# Shaping a minibinder against a DUF192 protein

A tryptophan on a surface loop is the landmark of this site, surrounded by aromatic, aliphatic and basic side chains. The target is a DUF192 domain-containing protein from a Gammaproteobacteria bacterium, and the binder is a 78-residue minibinder.

Target: MRVYNYTAMEKKRERYKLLKSQLYASALFLLLFVSIVESKDKYLEELIHIPVSIENNLGEKIEFKAYIAQNYKQKRKGLMYIENLPENESMLFHFNPPRDVSMWMKNTVISLDIIFLDSNKKIIKIHRNAEPESLKSIRSVKKAEWVLEINAGLSENYKIDIGNIVSFEVQNTLN

Starting binder: AIWRDVDLDGDYNNPEVQARIDALLASFPDPNDPRRQKVKAMWEELRRTGKGPTQAELDAGDKDTLEAYAAFVDALEA

Backbone model:
């Protein structure tokens, strides 16, 4: 029905990125490059992080360091421009109150597994191998309170599935 | 991934945002670019209702719609 439009969008998105880089080709090139690199490093360092544990159906526990995206600005930035996320690191998004969450891979240059959790921290949906730079919606459909993002392929490798429980403790703070 | 919806609690009704939207509209080399018209429509609707495009509209959107929305979000949040 609509799947066909997405492939054409990817080609236009590539031209759009090229056009943006050409428009910025001159005097600001070096300053933008340095600012982008510094911003990525400082951005993650400024986020609160917590341990997260997932128990799969085999009783195995998989642990991640999770950066917390709690407020509006943090959730809008996510993992944008991050070029290397260590396999033991992740990002945890908080949506309070729970909602049908819509995510996209805009400006996200690495592939991710996107895991939606309900208010009981139970996995209700896993979107595997999200395509870098895609502008297509990735929706929880059911109400999700949390979204956990890990490197692509890890959910399959660690046999993480719908219904698994994710354990973590986040201080109760307003967004 | 990042959160896609424009938040109704964001303060987008201010002169700085208007200036960035005006600059975005002016930046299209072709004034008849369908993406330019879509950005204009999204801005008008956000100002009228406080809401950006719905999830259903974006899911049904063609490539021009999604590119327009991506540029619109950049201007809102620059």
């Amino acid at each position: 029905m609509r799947v066909y439009n997405y492939t054409a969008m990817e080609k236009k998105r590539e031209r759009y990125k090229l056009l943006k880089s050409q428009l910025y080709a001159s005097a600001l090139f070096l300053l933008l490059f340095v600012s982008i690199v510094e911003s990525k490093d400082k951005y993650l360092e400024e986020l609160i992080h917590i341990p997260v544990s997932i128990e799969n159906n085999l009783g195995e526990k998989i642990e991640f360091k999770a950066y917390i995206a709690q407020n509006y600005k943090q959730k809008r930035k996510g993992l944008m421009y991050i070029e290397n996320l260590p396999e033991n690191e992740s990002m945890l998004f908080h949506f309070n109150p729970p909602r049908d969450v819509s995510m996209w891979m805009k400006n996200t240059v690495i592939s991710l597994d996107i895991i939606f959790l309900d208010s009981n921290k139970k996995i209700i949906k896993i979107h595997r191998n999200a395509e870098p730079e895609s502008l297509k919606s990735i929706r929880s459909v059911k109400k999700a309170e949390w979204v956990l993002e890990i490197n692509a392929g890890l959910s399959e490798n660690y046999k993480i599935d719908i219904g698994n429980i994710v354990s973590f403790e986040v201080q109760n703070t307003l967004n | 991934a990042i959160w896609r919806d424009v938040d109704l609690d964001g303060d987008y009704n201010n002169p700085e945002v208007q200036a960035r939207i005006d600059a975005l509209l002016a930046s299209f080399p072709d004034p008849n670019d369908p993406r330019r018209q879509k950005v204009k429509a999204m801005w008008e609707e956000l100002r009228r209702t406080g809401k950006g495009p719905t999830q259903a509209e974006l899911d049904a959107g063609d490539k021009d719609t999604l590119e327009a929305y991506a540029a619109f979000v950049d201007a809102l949040e620059a």

Every structure and outcome here is a prediction model's reading of the interface, with nothing measured in a lab.

At the start, the binder's N-terminal loop runs along that tryptophan, Trp104, and its fourth helix rests against it too. Binder carboxylates pair with the target's Arg76, Lys106 and Arg139. Each candidate is built on, and compared with, the best so far: the working design.

## Phenylalanine at 3, arginine at 67, aspartate at 77

The first candidate puts phenylalanine in place of the binder's Trp3, arginine in place of Glu67 and aspartate in place of Glu77. Predicted affinity rises, and this becomes the working design.

The pose shifts. Trp3 lay against the target's Tyr72, Lys75, Phe95 and Arg99, whereas Phe3 meets Ser102, Met103, Trp104 and Ser137. On the fourth helix, Asp77 keeps the salt bridge to Arg76 but loses a hydrogen bond to Tyr72, and position 67 still only grazes Leu135. No single substitution can be credited.

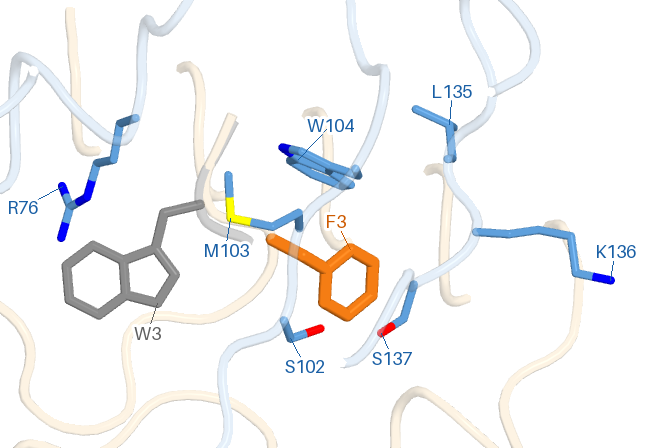
Phenylalanine (orange) in place of Trp3 (gray), with target residues in blue, including Ser102, Met103 and Trp104. Here and below, any dashes link polar atoms that lie close in one sampled model; a bond that most other predictions lack is treated as absent in the text.

## Glutamine at 70

With glutamine in place of the binder's Ala70, predicted affinity falls sharply.

On the fourth helix, the alanine nestles against the target's Trp104, Lys106 and Leu135. Glutamine retains only Leu135, and the binder moves. A long polar side chain probably cannot fit where the helix comes this close.

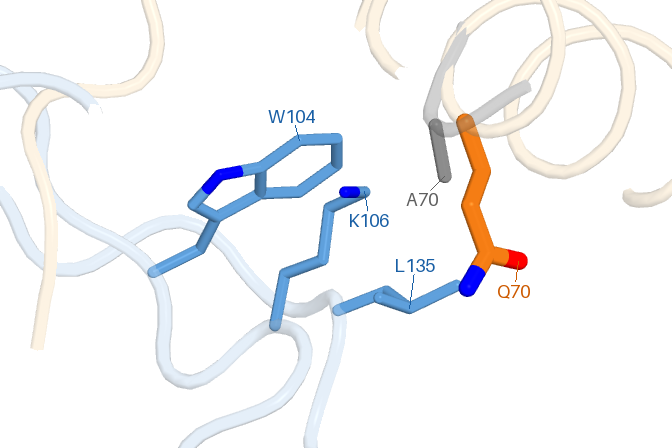
Glutamine in place of Ala70, beside the target's Trp104, Lys106 and Leu135.

## Asparagine at 55, phenylalanine at 66, aspartate at 70

This candidate has asparagine in place of the binder's Gln55, phenylalanine in place of Leu66 and aspartate in place of Ala70. Its predicted affinity is lower.

Asn55, on the third helix, loses the hydrogen bond to the target's Ser137, and Phe66 only brushes Leu135, where leucine sat snugly. Asp70 gains a salt bridge to Lys106 but, like glutamine, leaves Trp104 as the pose changes. That fits a need for a small residue at 70, though any of the three could contribute.

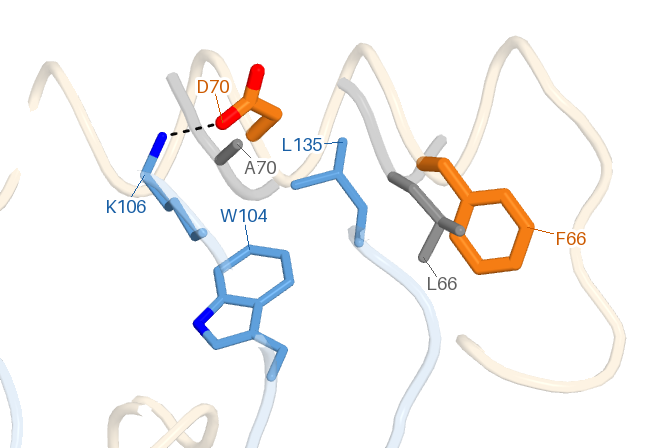
Aspartate in place of Ala70 and phenylalanine in place of Leu66, near the target's Trp104, Lys106 and Leu135.

## Alanine at 2

Alanine in place of the binder's Ile2 raises predicted affinity, and the substitution is carried forward.

Isoleucine lay against the target's Lys75, Arg76 and Phe95. Alanine instead touches Met80 and pairs its backbone with that of Trp104. The binder's Ala1 now hydrogen-bonds to Leu79 and Glu149, and Phe3 returns to the patch Trp3 occupied. The smaller side chain may let the loop seat more comfortably in this register.

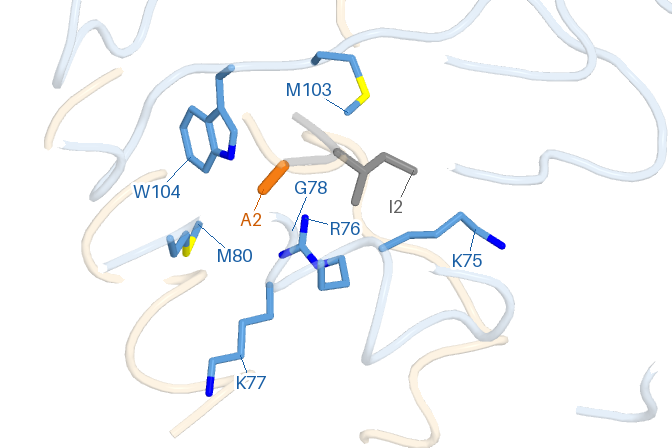
Alanine in place of Ile2, among the target's Lys75, Arg76, Met80 and Trp104.

## Glutamate at 73

Predicted affinity holds steady with glutamate in place of the binder's Val73, so valine stays.

Both residues lean from the fourth helix onto the target's Arg76 and Trp104, and glutamate adds salt bridges to Arg76 and Lys106. Their benefit may be offset by the cost of stripping water from the charges, or by the hydrogen bonds the binder's loop loses to Arg76.

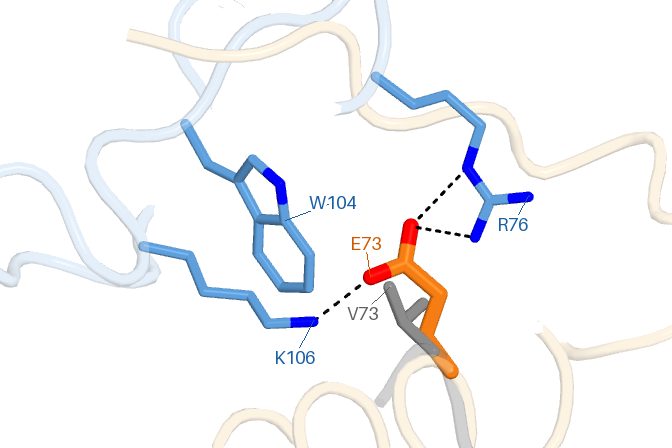
Glutamate in place of Val73, with the target's Arg76, Trp104 and Lys106.

## Leucine at 73

Leucine in place of the binder's Val73 leaves predicted affinity about the same, and is not kept.

It meets the same target residues, Arg76 and Trp104. Valine apparently supplies what this spot needs, with neither bulk nor charge adding much.

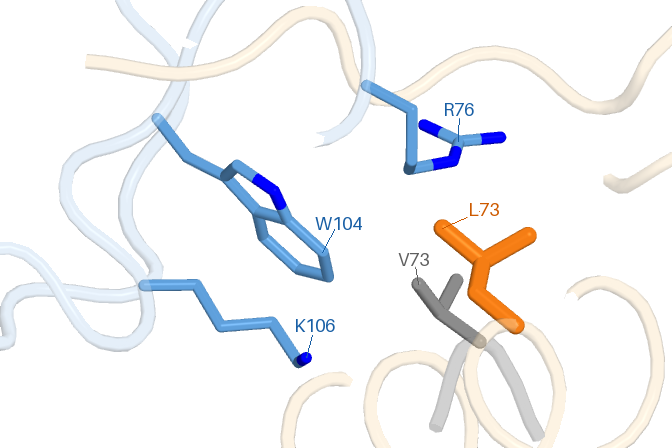
Leucine in place of Val73, near the target's Arg76, Trp104 and Lys106.

## Histidine at 9

With histidine in place of the binder's Asp9, predicted affinity is essentially unchanged, and aspartate remains.

Either loop residue rests on the target's Tyr72, suggesting that this contact does not depend on a negative charge.

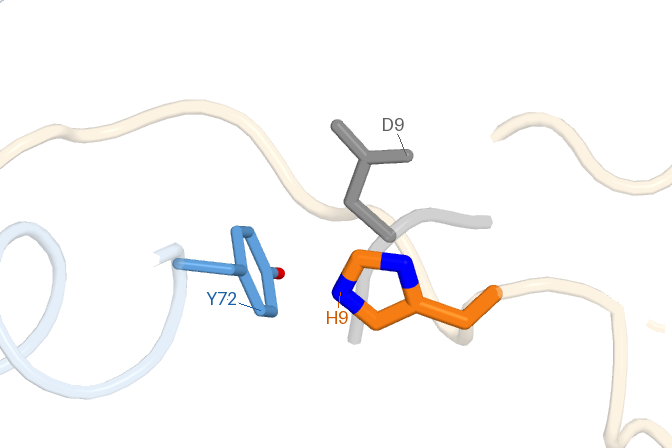
Histidine in place of Asp9, next to the target's Tyr72.

## Methionine at 4

Next comes methionine in place of the binder's Arg4. Predicted affinity is higher, making this the working design.

Methionine gives up arginine's hydrogen bond to the target's Leu135 backbone. It preserves the main-chain bonds to Arg76 and Ser102 and the packing against Ser102, Met103, Trp104 and Ser137. A flexible, uncharged chain plausibly covers this surface without bringing another positive charge into a basic site.

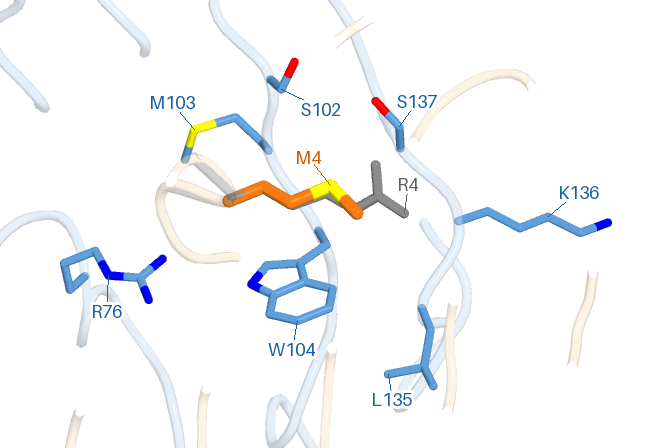
Methionine in place of Arg4, alongside the target's Ser102, Met103, Trp104 and Ser137.

## Phenylalanine at 4, tryptophan at 5, valine at 9

Here the binder's loop takes phenylalanine in place of Met4, tryptophan in place of Asp5 and valine in place of Asp9. Predicted affinity falls a long way.

Phe4 keeps methionine's packing partners, but positions 3, 4 and 5 all lose their backbone hydrogen bonds to the target's Arg76. Trp5 rests on Arg76 and forfeits aspartate's salt bridge to Arg99. Val9 leaves Tyr72, as do the hydrogen bonds from the binder's Asp7 and Tyr12. The loop's polar anchoring seems to unravel, though the blame cannot be divided.

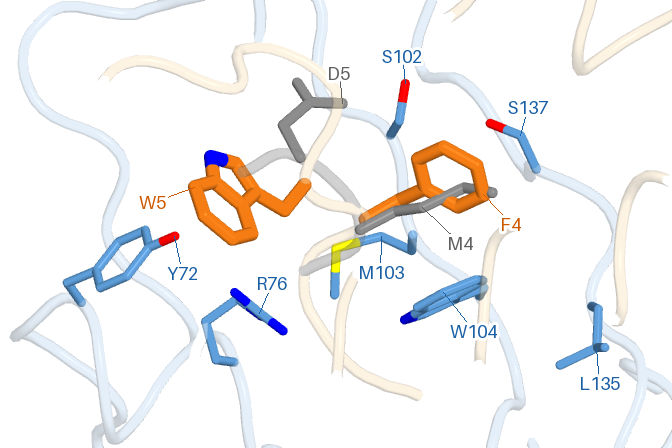
Phenylalanine in place of Met4 and tryptophan in place of Asp5, with the target's Tyr72, Arg76 and Trp104.

## Glutamate at 5

Glutamate in place of the binder's Asp5 makes no real difference to predicted affinity, and is set aside.

It keeps the backbone bond to the target's Arg76 and the salt bridge to Arg99, adding a backbone bond to Tyr72. Either acid appears to serve.

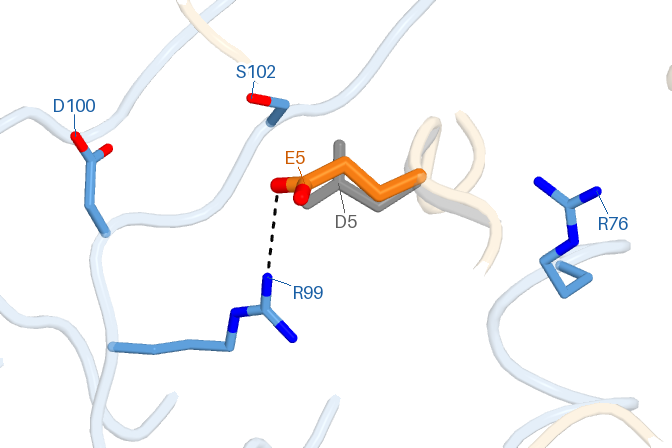
Glutamate in place of Asp5, near the target's Arg76 and Arg99.

## Glutamate at 3

Predicted affinity stays level with glutamate in place of the binder's Phe3, so the working design stands.

Glutamate retains the backbone bonds to the target's Lys75 and Arg76 and still touches Phe95. It loses Tyr72 and forms a salt bridge to Arg99, while the binder's Asp7 loses its own. The backbone may matter more here than the ring.

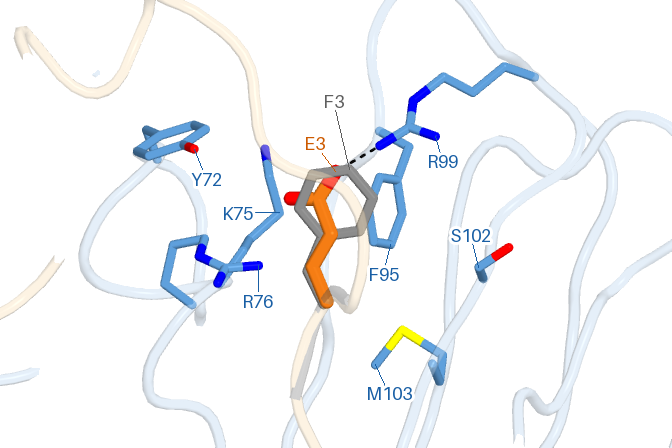
Glutamate in place of Phe3, among the target's Tyr72, Lys75, Phe95 and Arg99.

## Tyrosine at 1

With tyrosine in place of the binder's Ala1, predicted affinity is much lower.

Alanine tucks against the target's Met103 and Ile114, its backbone hydrogen-bonded to Leu79 and Glu149. Tyrosine also reaches Trp104, Met105 and Ile138, but loses the Glu149 bond. The extra contacts probably reflect crowding in a tight pocket.

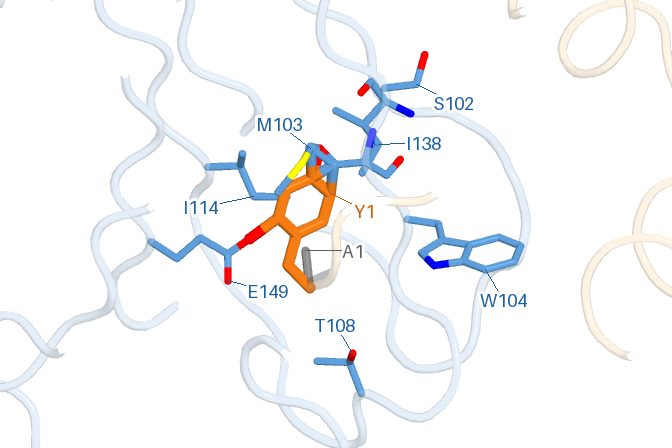
Tyrosine in place of Ala1, with the target's Met103, Ile114, Ile138 and Glu149.

## Lysine at 6, tyrosine at 67, valine at 69

This candidate combines lysine in place of the binder's Val6, tyrosine in place of Arg67 and valine in place of Tyr69. Predicted affinity falls steeply.

The model finds no reliable placement for the binder, so new contacts cannot be read. Tyr69 had rested on the target's Trp104, while Val6 and Arg67 were peripheral. Losing that ring, or bringing lysine near the target's Arg76, could be responsible.

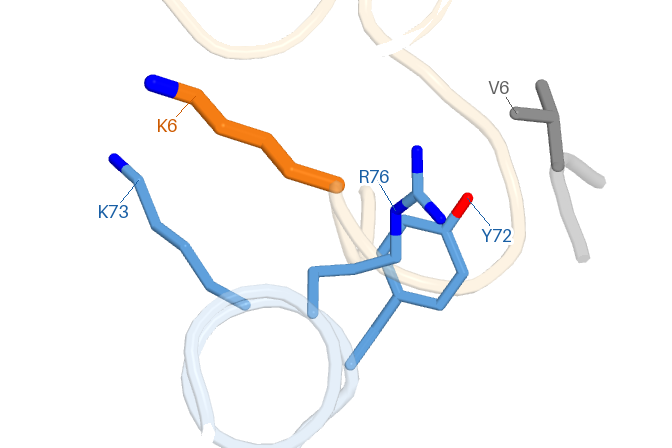
Lysine in place of Val6, laid onto the earlier design's pose near the target's Tyr72, Lys73 and Arg76.

## Glutamate at 59

Glutamate in place of the binder's Asp59 yields a similar predicted affinity, and is not adopted.

From the third helix, both acids form a salt bridge with the target's Arg139, whose flexible side chain can presumably accommodate either length.

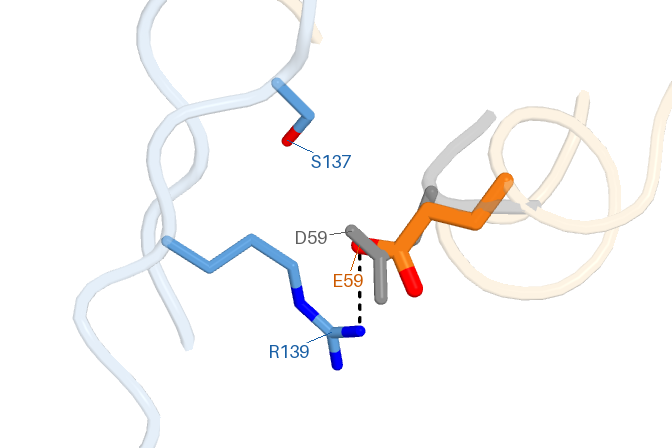
Glutamate in place of Asp59, by the target's Ser137 and Arg139.

## Valine at 1

Valine in place of the binder's Ala1 lowers predicted affinity, so alanine stays.

Valine keeps the bonds to the target's Leu79 and Glu149 and adds contact with Trp104 and Met105. A lost hydrogen bond therefore cannot explain both results at this position. Limited room is likelier, with the larger tyrosine costing more.

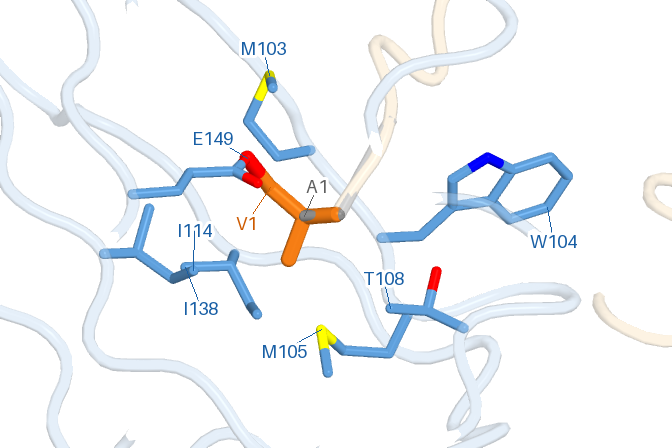
Valine in place of Ala1, surrounded by the target's Met103, Trp104, Met105, Ile114 and Glu149.

## What the target asks of a binder

The best design overall is the candidate that introduces Met4, which also carries Ala2, Phe3, Arg67 and Asp77. Its predicted affinity is far higher than the starting binder's, and its interface is modelled with confidence.

Final binder: AAFMDVDLDGDYNNPEVQARIDALLASFPDPNDPRRQKVKAMWEELRRTGKGPTQAELDAGDKDTLRAYAAFVDALDA

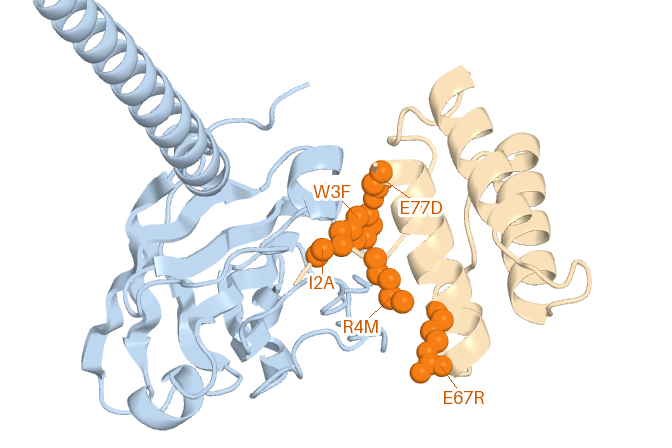
The final complex, with the target pale blue, the binder pale orange and side chains that differ from the start as orange spheres.

The predictions favor an N-terminal loop held by backbone hydrogen bonds to the target's Lys75, Arg76, Leu79, Ser102, Trp104 and Glu149. They prefer alanine at binder positions 1 and 2, and methionine over arginine at 4. Position 3 accepts phenylalanine or glutamate.

On the fourth helix, they favor a small Ala70 against Trp104. Its neighbours Leu66 and Tyr69 seem worth keeping, though neither is changed alone, while position 73 is tolerant. Acids at binder positions 5, 59, 74 and 77 complement the target's Arg99, Arg139, Lys106 and Arg76, but added salt bridges bring no clear predicted gain.

The changes to avoid are extra bulk at 1, larger polar residues at 70, and combinations that strip the loop of its hydrogen bonds to Tyr72 and Arg76.